User: Which surface of the target does this antibody Fv cover?

Model: The target is a MoaD/ThiS family protein from Actinomycetospora, and the Fv covers a helix with exposed acidic residues, the turn after it and a neighbouring strand. All structures and binding effects here are computed, not measured.

User: Here is the target: MSTPTPGHATVRYFGGAKTVAGTASEQVSLALGTTVEDLVATLTDTHGHALARVFAASSFLLDEVALHERTAVVHDGAFLDVLPPSAGG

And the starting Fv: VH: EVQLVESGGGLVQPGGSLRLSCAASGFTSSNFELHWVRQAPGKGLEWVASIDTRVGLISYADSVKGRFTISADTSKNTAYLQMNSLRAEDTAVYYCARVALSSYYYNGLLYFKRKVYWGQGTLVTVSS VL: DIQMTQSPSSLSASVGDRVTITCRASQSILIVLAWYQQKPGKAPKLLIYSASTLQSGVPSRFSGSRSGTDFTLTISSLQPEDFATYYCQQRLVPPLTFGQGTKVEIK

In silico complex, binder last:
């Protein structure tokens, strides 16, 4: 149960990522200086290594822009989109 | 009202086999992530194996690979640890730990939290 | 395999003391570290996951922090019920190794 408000990001799951996560989206509280890799690690720890497998095969958008480096700091209100491969599948 | 009950422990000779069960009740999801963790008398915790039934993901500690097999029956909400070729160093209390994921709303936003439930353990003694 | 080195192995403290336990990973585990409390004869209890997130029902006197591969569990004001052994566990990459434990004794 969080208290006010270090900030949050919205994670949106597409395709097979949605199935494994069990939700289309969720919010994650942000500690100061949280990077994308920290956020991904938090989601993995919360949801389990099944989601880690999906993440390894996925591309990501941060605020609708393709993510170059997971060391990028996630700002308050950011959107992280998880896009698994669409190869027929 | 969530409950995890381990069973199947006991005394066994070196080289013998045992099958541990971890039966769950009160959980709302048929899929689960479950871990076996053991503790030798007077010693620390050792992670043994895990299963995630959503994708069939299974992992083992090096000390048990090839001898132990984790499995699950999601229709019975039960996980198993088949232990073969038992050795004296496998003597321990074996705990199952099951992960549940809960969600909640705060200021209209959807969050998830991890919860971990533990059984009370079942003793396995490997002795001649 | 990732080694988790806990220190100290044991400590004695008085009720009301601030207690700090450290755990060092042999390589990066990002924030994927859990802290557990275990009392004699009982199953472990998860206190903190993802380095700093308190499990539901855990008192706010418990906190976790990270600096690189060094992780710290802090009890801000030790209570009689906090007499226990504490373990860290990395959860990034199987095998999900535990530290060797820290026994906290109340003086």
């Amino acid at each position: 149960m969080s208290t006010p408000t270090p900030g949050h990001a919205t994670v949106r799951y597409f395709g097979g990522a949605k199935t494994v996560a069990g939700t289309a989206s969720e919010q994650v509280s942000l500690a100061l200086g949280t990077t994308v890799e920290d956020l991904v690690a938090t989601l993995t720890d919360t949801h389990g290594h099944a989601l880690a497998r999906v993440f390894a095969a996925s591309s990501f958008l941060l605020d609708e822009v393709a993510l170059h480096e997971r060391t990028a700091v996630v700002h308050d209100g950011a959107f992280l989109d998880v896009l698994p491969p669409s190869a027929g599948g | 009202e969530v409950q995890l009950v381990e069973s199947g422990g006991g005394l066994v000779q070196p080289g013998g086999s045992l099958r541990l069960s971890c039966a769950a009740s009160g959980f709302t999801s048929s899929n689960f992530e479950l871990h076996w963790v053991r503790q030798a008398p007077g010693k620390g915790l050792e992670w043994v194996a895990s299963i995630d039934t959503r994708v069939g993901l299974i992992s083992y500690a090096d000390s048990v690979k090839g001898r132990f097999t984790i499995s699950a029956d999601t229709s019975k909400n039960t996980a198993y640890l088949q232990m073969n070729s038992l050795r004296a160093e496998d003597t321990a209390v074996y705990y199952c730990a099951r992960v549940a994921l809960s969600s909640y709303y705060y200021n209209g936003l959807l969050y998830f939290k991890r919860k971990v439930y533990w059984g009370q353990g079942t003793l396995v003694t490997v002795s001649s | 395999d990732i080694q988790m080195t806990q220190s100290p192995s044991s400590l004695s403290a008085s009720v009301g003391d601030r207690v700090t336990i450290t755990c060092r990973a042999s390589q990066s585990i990002l924030i994927v570290l859990a802290w557990y409390q275990q009392k004699p004869g009982k199953a472990p209890k998860l206190l903190i996951y993802s380095a700093s997130t308190l499990q539901s029902g855990v008192p706010s006197r418990f906190s976790g922090s990270r600096s690189g591969t060094d992780f710290t569990l802090t009890i801000s004001s030790l209570q009689p019920e906090d007499f226990a052994t504490y373990y860290c566990q990395q959860r990034l990459v199987p095998p999900l190794t535990f530290g060797q434990g820290t026994k906290v004794e109340i003086k």

What does VH V55->F + VH Y104->W do?

Model: This candidate is predicted to diminish binding. Numbering runs sequentially along each chain, and residues without VH or VL are the target's. In CDR-H2, VH F55 keeps valine's contact with A50 and adds V20, while VH position 104 makes no lasting contact either way. VH Y111 loses V28. Neither mutation can be blamed alone, and the start remains the incumbent, the design each candidate builds on.

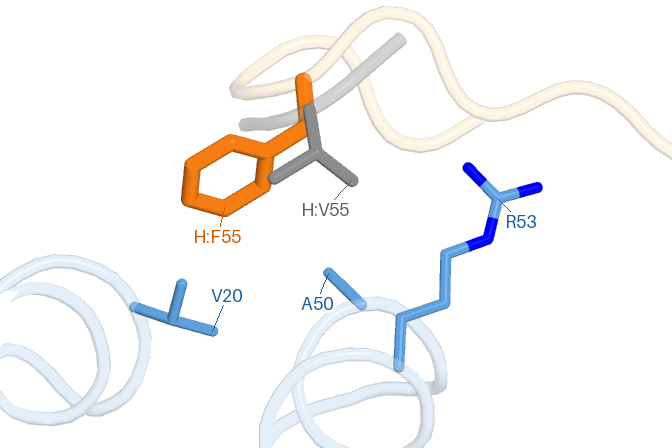
VH V55->F near V20, A50 and R53, with the old side chain gray, the new one orange and target residues blue. Only one of the repeated predictions is pictured each time, with dashes for its possible hydrogen bonds; a bond that most other predictions lack is treated as absent in the text.

User: What about VH R54->S + VH R114->F?

Model: The pair is predicted to diminish binding sharply. In the incumbent, VH R54 in CDR-H2 hydrogen-bonds to the backbone of V20 and H47, and VH R114 in CDR-H3 to that of D45. The candidate cannot be placed reliably, so its contacts are unknown.

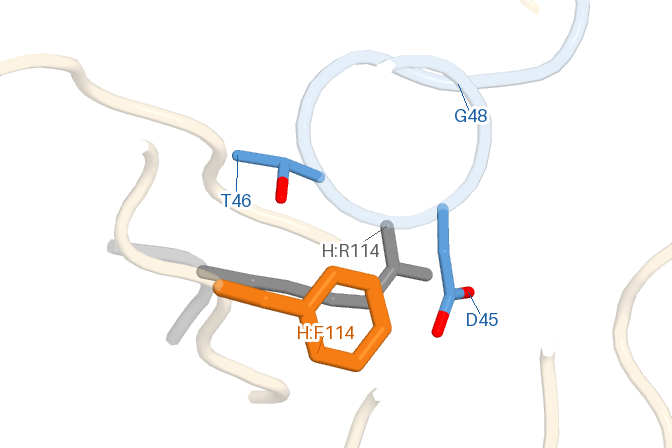
VH R114->F overlaid on the incumbent's pose, near D45, T46 and G48.

User: And VH R54->L + VL L30->F?

Model: Binding is predicted to diminish. VH L54 rests against V20 but cannot make arginine's hydrogen bonds, while VL F30 in CDR-L1 keeps leucine's contacts with E37 and A41. The missing bonds are a plausible cause, though not isolated here.

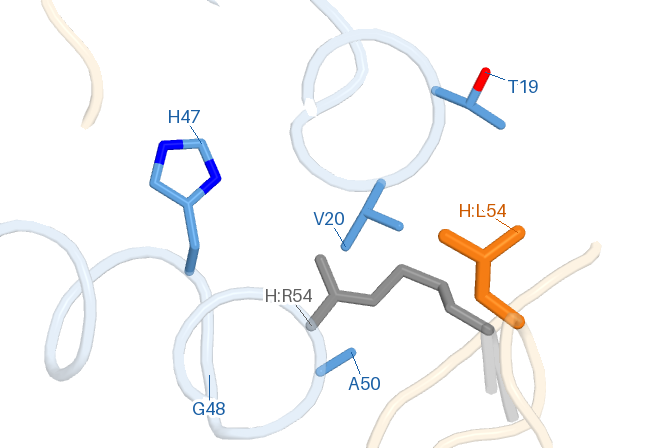
VH R54->L near V20, H47 and A50.

User: How does VH L109->K + VL S50->A fare?

Model: Predicted binding is essentially unchanged, so the incumbent stays. In CDR-H3, VH K109 retains Q27 but leaves H8. In CDR-L2, VL A50 gives up serine's hydrogen bonds to D45 and only grazes T42. These contacts may be dispensable, or offset as VH L110 reaches T23 and VH F112 reaches H47.

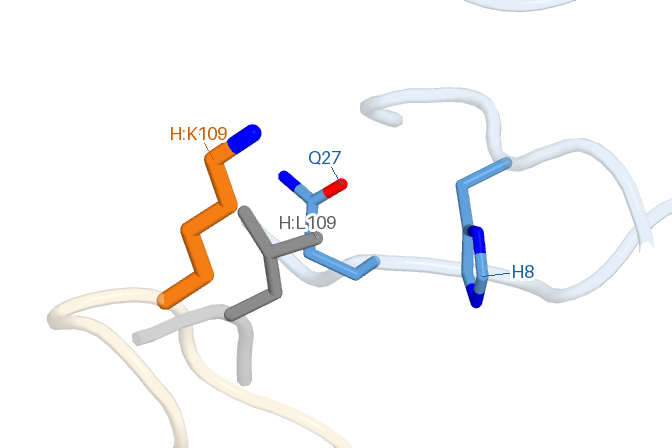
VH L109->K beside H8 and Q27.

User: What happens with VL R91->L?

Model: It is predicted to diminish binding. This CDR-L3 arginine forms a salt bridge with D45 and a backbone hydrogen bond to H49, whereas leucine merely brushes both. The acidic D45 probably needs a positive partner here.

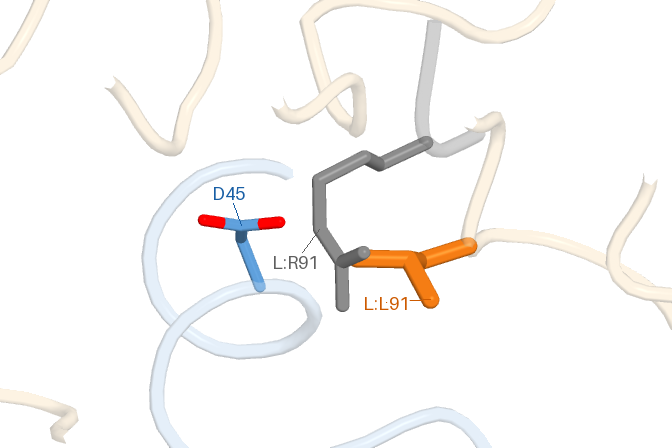
VL R91->L beside D45.

User: And VH Y106->F + VH Y111->R?

Model: Modelled binding holds about level, and neither CDR-H3 mutation is kept. VH F106 skims Q27, where tyrosine had no persistent contact. VH R111 stays against Q27 and trades the V28 contact for a hydrogen bond to Q27, perhaps an even exchange.

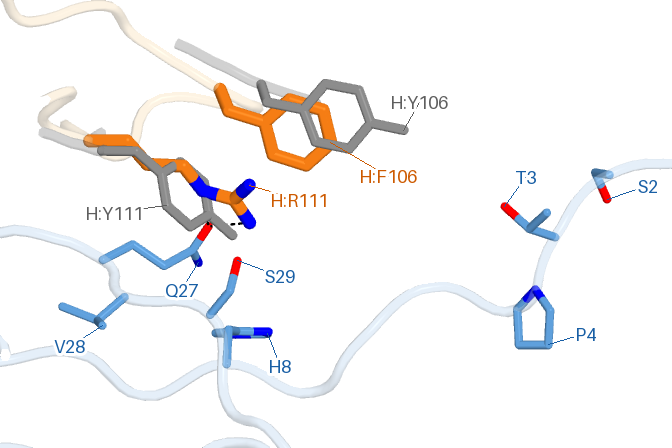
VH Y106->F + VH Y111->R near H8, Q27, V28 and S29.

User: What does VH R114->L do?

Model: This mutation is predicted to diminish binding. Leucine still lies against T46 but loses the hydrogen bond to the D45 backbone. Carbonyls near a helix's end are often free to accept hydrogen bonds, which likely suits arginine better.

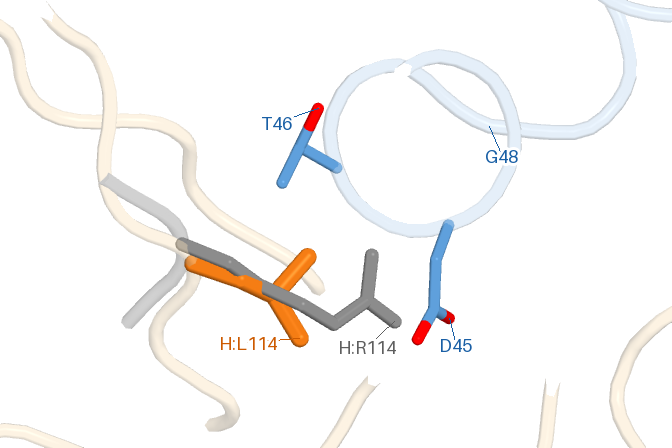
VH R114->L near D45, T46 and G48.

User: How about VH L101->V + VH L110->Y?

Model: Together they are predicted to boost binding greatly, and both CDR-H3 mutations enter the incumbent. VH V101 touches T46 and H47 as leucine did, and VH Y110 preserves the main-chain hydrogen bonds to Q27 on the strand. VH F112 gains H47, but that also happens in candidates that do not improve. The contacts thus leave the gain unexplained, and neither mutation can take sole credit.

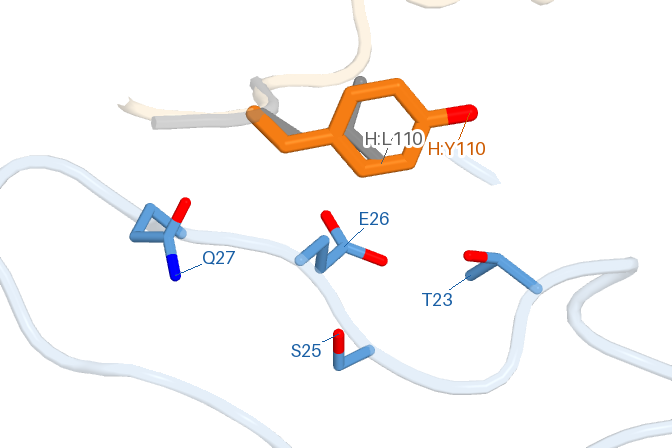
VH L110->Y near T23, S25, E26 and Q27.

User: What comes of VH R54->L + VL R91->K?

Model: Binding is predicted to diminish steeply against the new incumbent. VH L54 loses the bond to the H47 backbone. VL K91 keeps the D45 salt bridge, but the bonds from VL positions 91 and 92 to H49 disappear, as do those from VL S50 to D45. Retaining that charge is apparently not enough in this pairing.

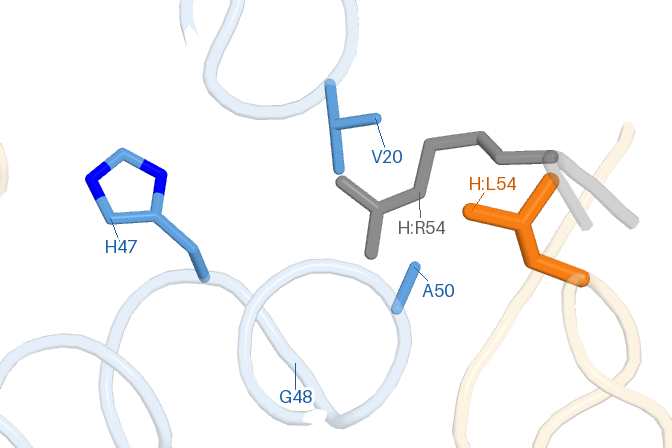
VH R54->L near V20, H47, G48 and A50.

User: And VH L57->M?

Model: Methionine at this CDR-H2 position is predicted to diminish binding. It keeps leucine's H49 contact and adds A50, but VL S50 loses its hydrogen bonds to D45. A subtle shift in pose, or the cost of ordering a more flexible side chain, may be responsible.

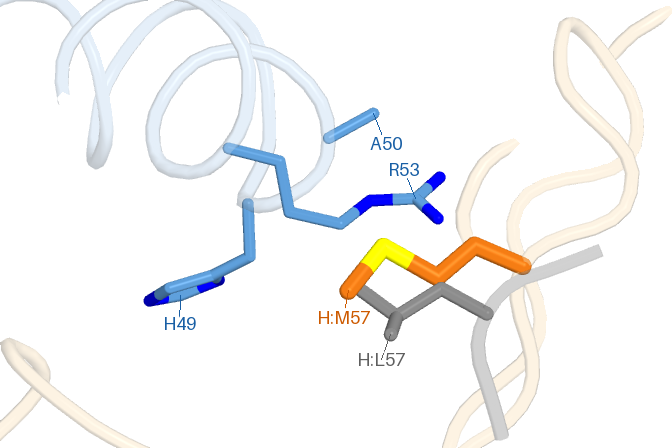
VH L57->M near H49, A50 and R53.

User: What does VH R54->L do alone?

Model: It is predicted to diminish binding markedly. A nonpolar contact with A50 replaces the hydrogen bond to the H47 backbone, and a new salt bridge from VH R114 to D45 does not make up the loss. With the mutation isolated, arginine's long reach and hydrogen-bond donors look important.

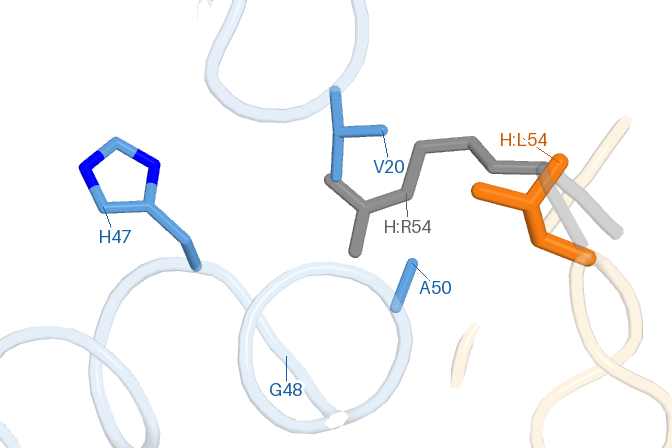
VH R54->L with V20, H47, G48 and A50.

User: And VH R114->F alone?

Model: Predicted binding diminishes severely. Phenylalanine cannot donate arginine's hydrogen bond to the D45 backbone, and its rigid ring may fit poorly. That remains a guess, since the candidate has no trustworthy modelled arrangement.

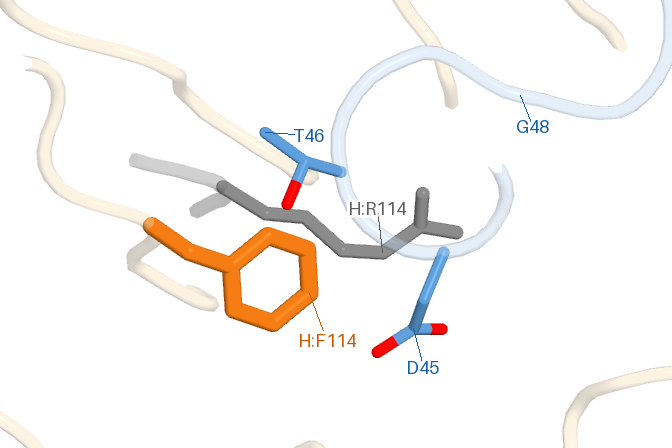
VH R114->F near D45, T46 and G48.

User: How does VL I31->L fare?

Model: It is predicted to boost binding and joins the incumbent. In CDR-L1, isoleucine touches A41 and T42 on the helix, while leucine touches just A41. Branching farther from the backbone may ease the fit, but the contacts themselves do not explain the gain.

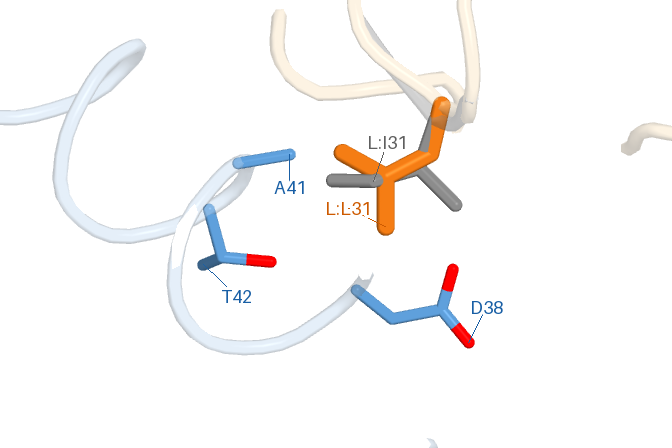
VL I31->L near D38, A41 and T42.

User: What about VH R54->H + VL L31->Y?

Model: This combination is predicted to diminish binding strongly. The shorter VH H54 loses the bonds to the V20 and H47 backbone, VL Y31 meets D38 instead of A41, and VH V55 loses a backbone bond to R53. Losing arginine could account for much of this, so tyrosine's own effect is uncertain.

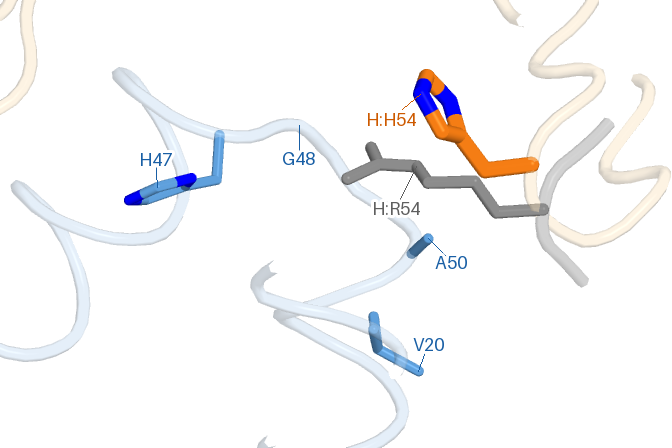
VH R54->H near V20, H47, G48 and A50.

User: And VH L109->V + VL L96->N?

Model: Here binding is predicted to diminish greatly. VH V109 keeps Q27 but loses H8, and polar VL N96 in CDR-L3 drops leucine's contact with H49. Since the H8 contact also vanishes in candidates that hold level, suspicion falls on VL N96, though valine could also disturb the neighbouring VH Y110, which loses a hydrogen bond to Q27.

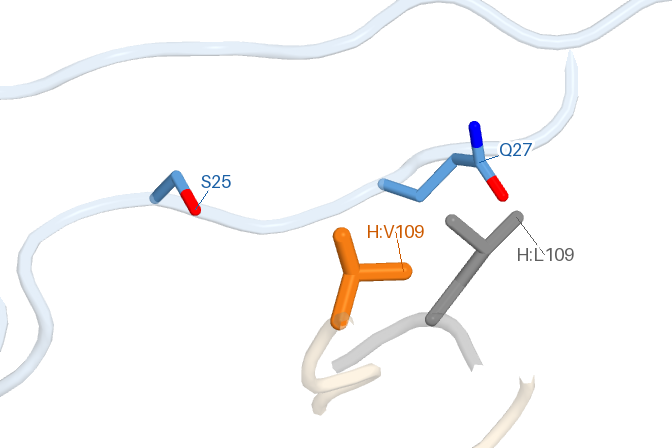
VH L109->V near S25 and Q27, with the incumbent overlaid on the candidate's pose.

User: What happens with VL L30->G?

Model: Glycine is predicted to diminish binding sharply. Leucine lies against E37 and A41, and removing its side chain removes those contacts. Glycine may also loosen CDR-L1.

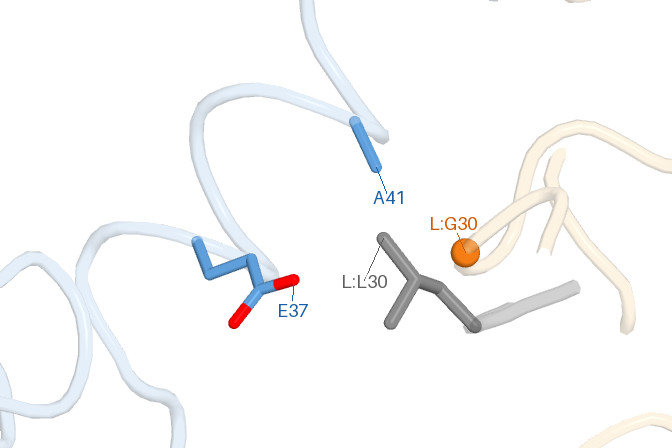
VL L30->G beside E37 and A41.

User: Which design comes out best overall?

Model: The one carrying VH L101->V + VH L110->Y + VL I31->L, which together are predicted to boost binding greatly over the start, with a confidently modelled interface.

Its sequence is: VH: EVQLVESGGGLVQPGGSLRLSCAASGFTSSNFELHWVRQAPGKGLEWVASIDTRVGLISYADSVKGRFTISADTSKNTAYLQMNSLRAEDTAVYYCARVAVSSYYYNGLYYFKRKVYWGQGTLVTVSS VL: DIQMTQSPSSLSASVGDRVTITCRASQSILLVLAWYQQKPGKAPKLLIYSASTLQSGVPSRFSGSRSGTDFTLTISSLQPEDFATYYCQQRLVPPLTFGQGTKVEIK

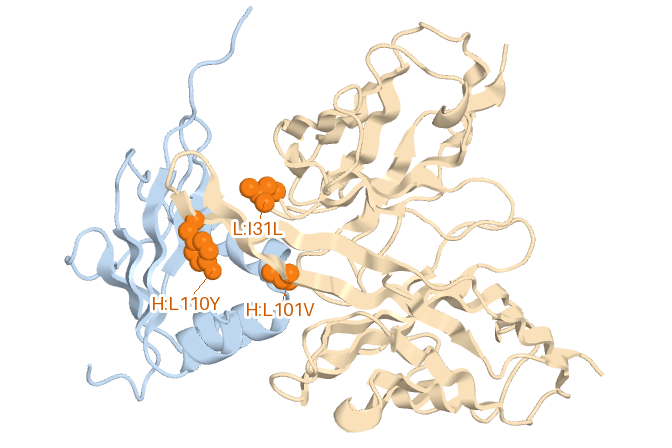
The final complex, with the target pale blue, the binder pale orange and the mutated side chains as orange spheres.

User: What does this target want from a binder?

Model: The predictions favor long hydrogen-bond donors around the end of the helix: VH R54 for the backbone of V20 and H47, VH R114 for that of D45 and T46, and VL R91 for the charge of D45. Along the helix they favor aliphatic side chains, with VL L30, VL L31 and VL V32 around A41, and VH L57 and VL L96 against H49 just beyond. At the strand, CDR-H3 pairs its backbone with Q27, and VH Y110 is favored together with VH V101. VH positions 109 and 111 appear to tolerate long basic residues, at least in the pairs tried.

The predictions argue against swapping the three key arginines for hydrophobic residues, stripping the side chain from VL position 30 and placing methionine at VH position 57. Less certainly, they also disfavor a polar residue at VL position 96.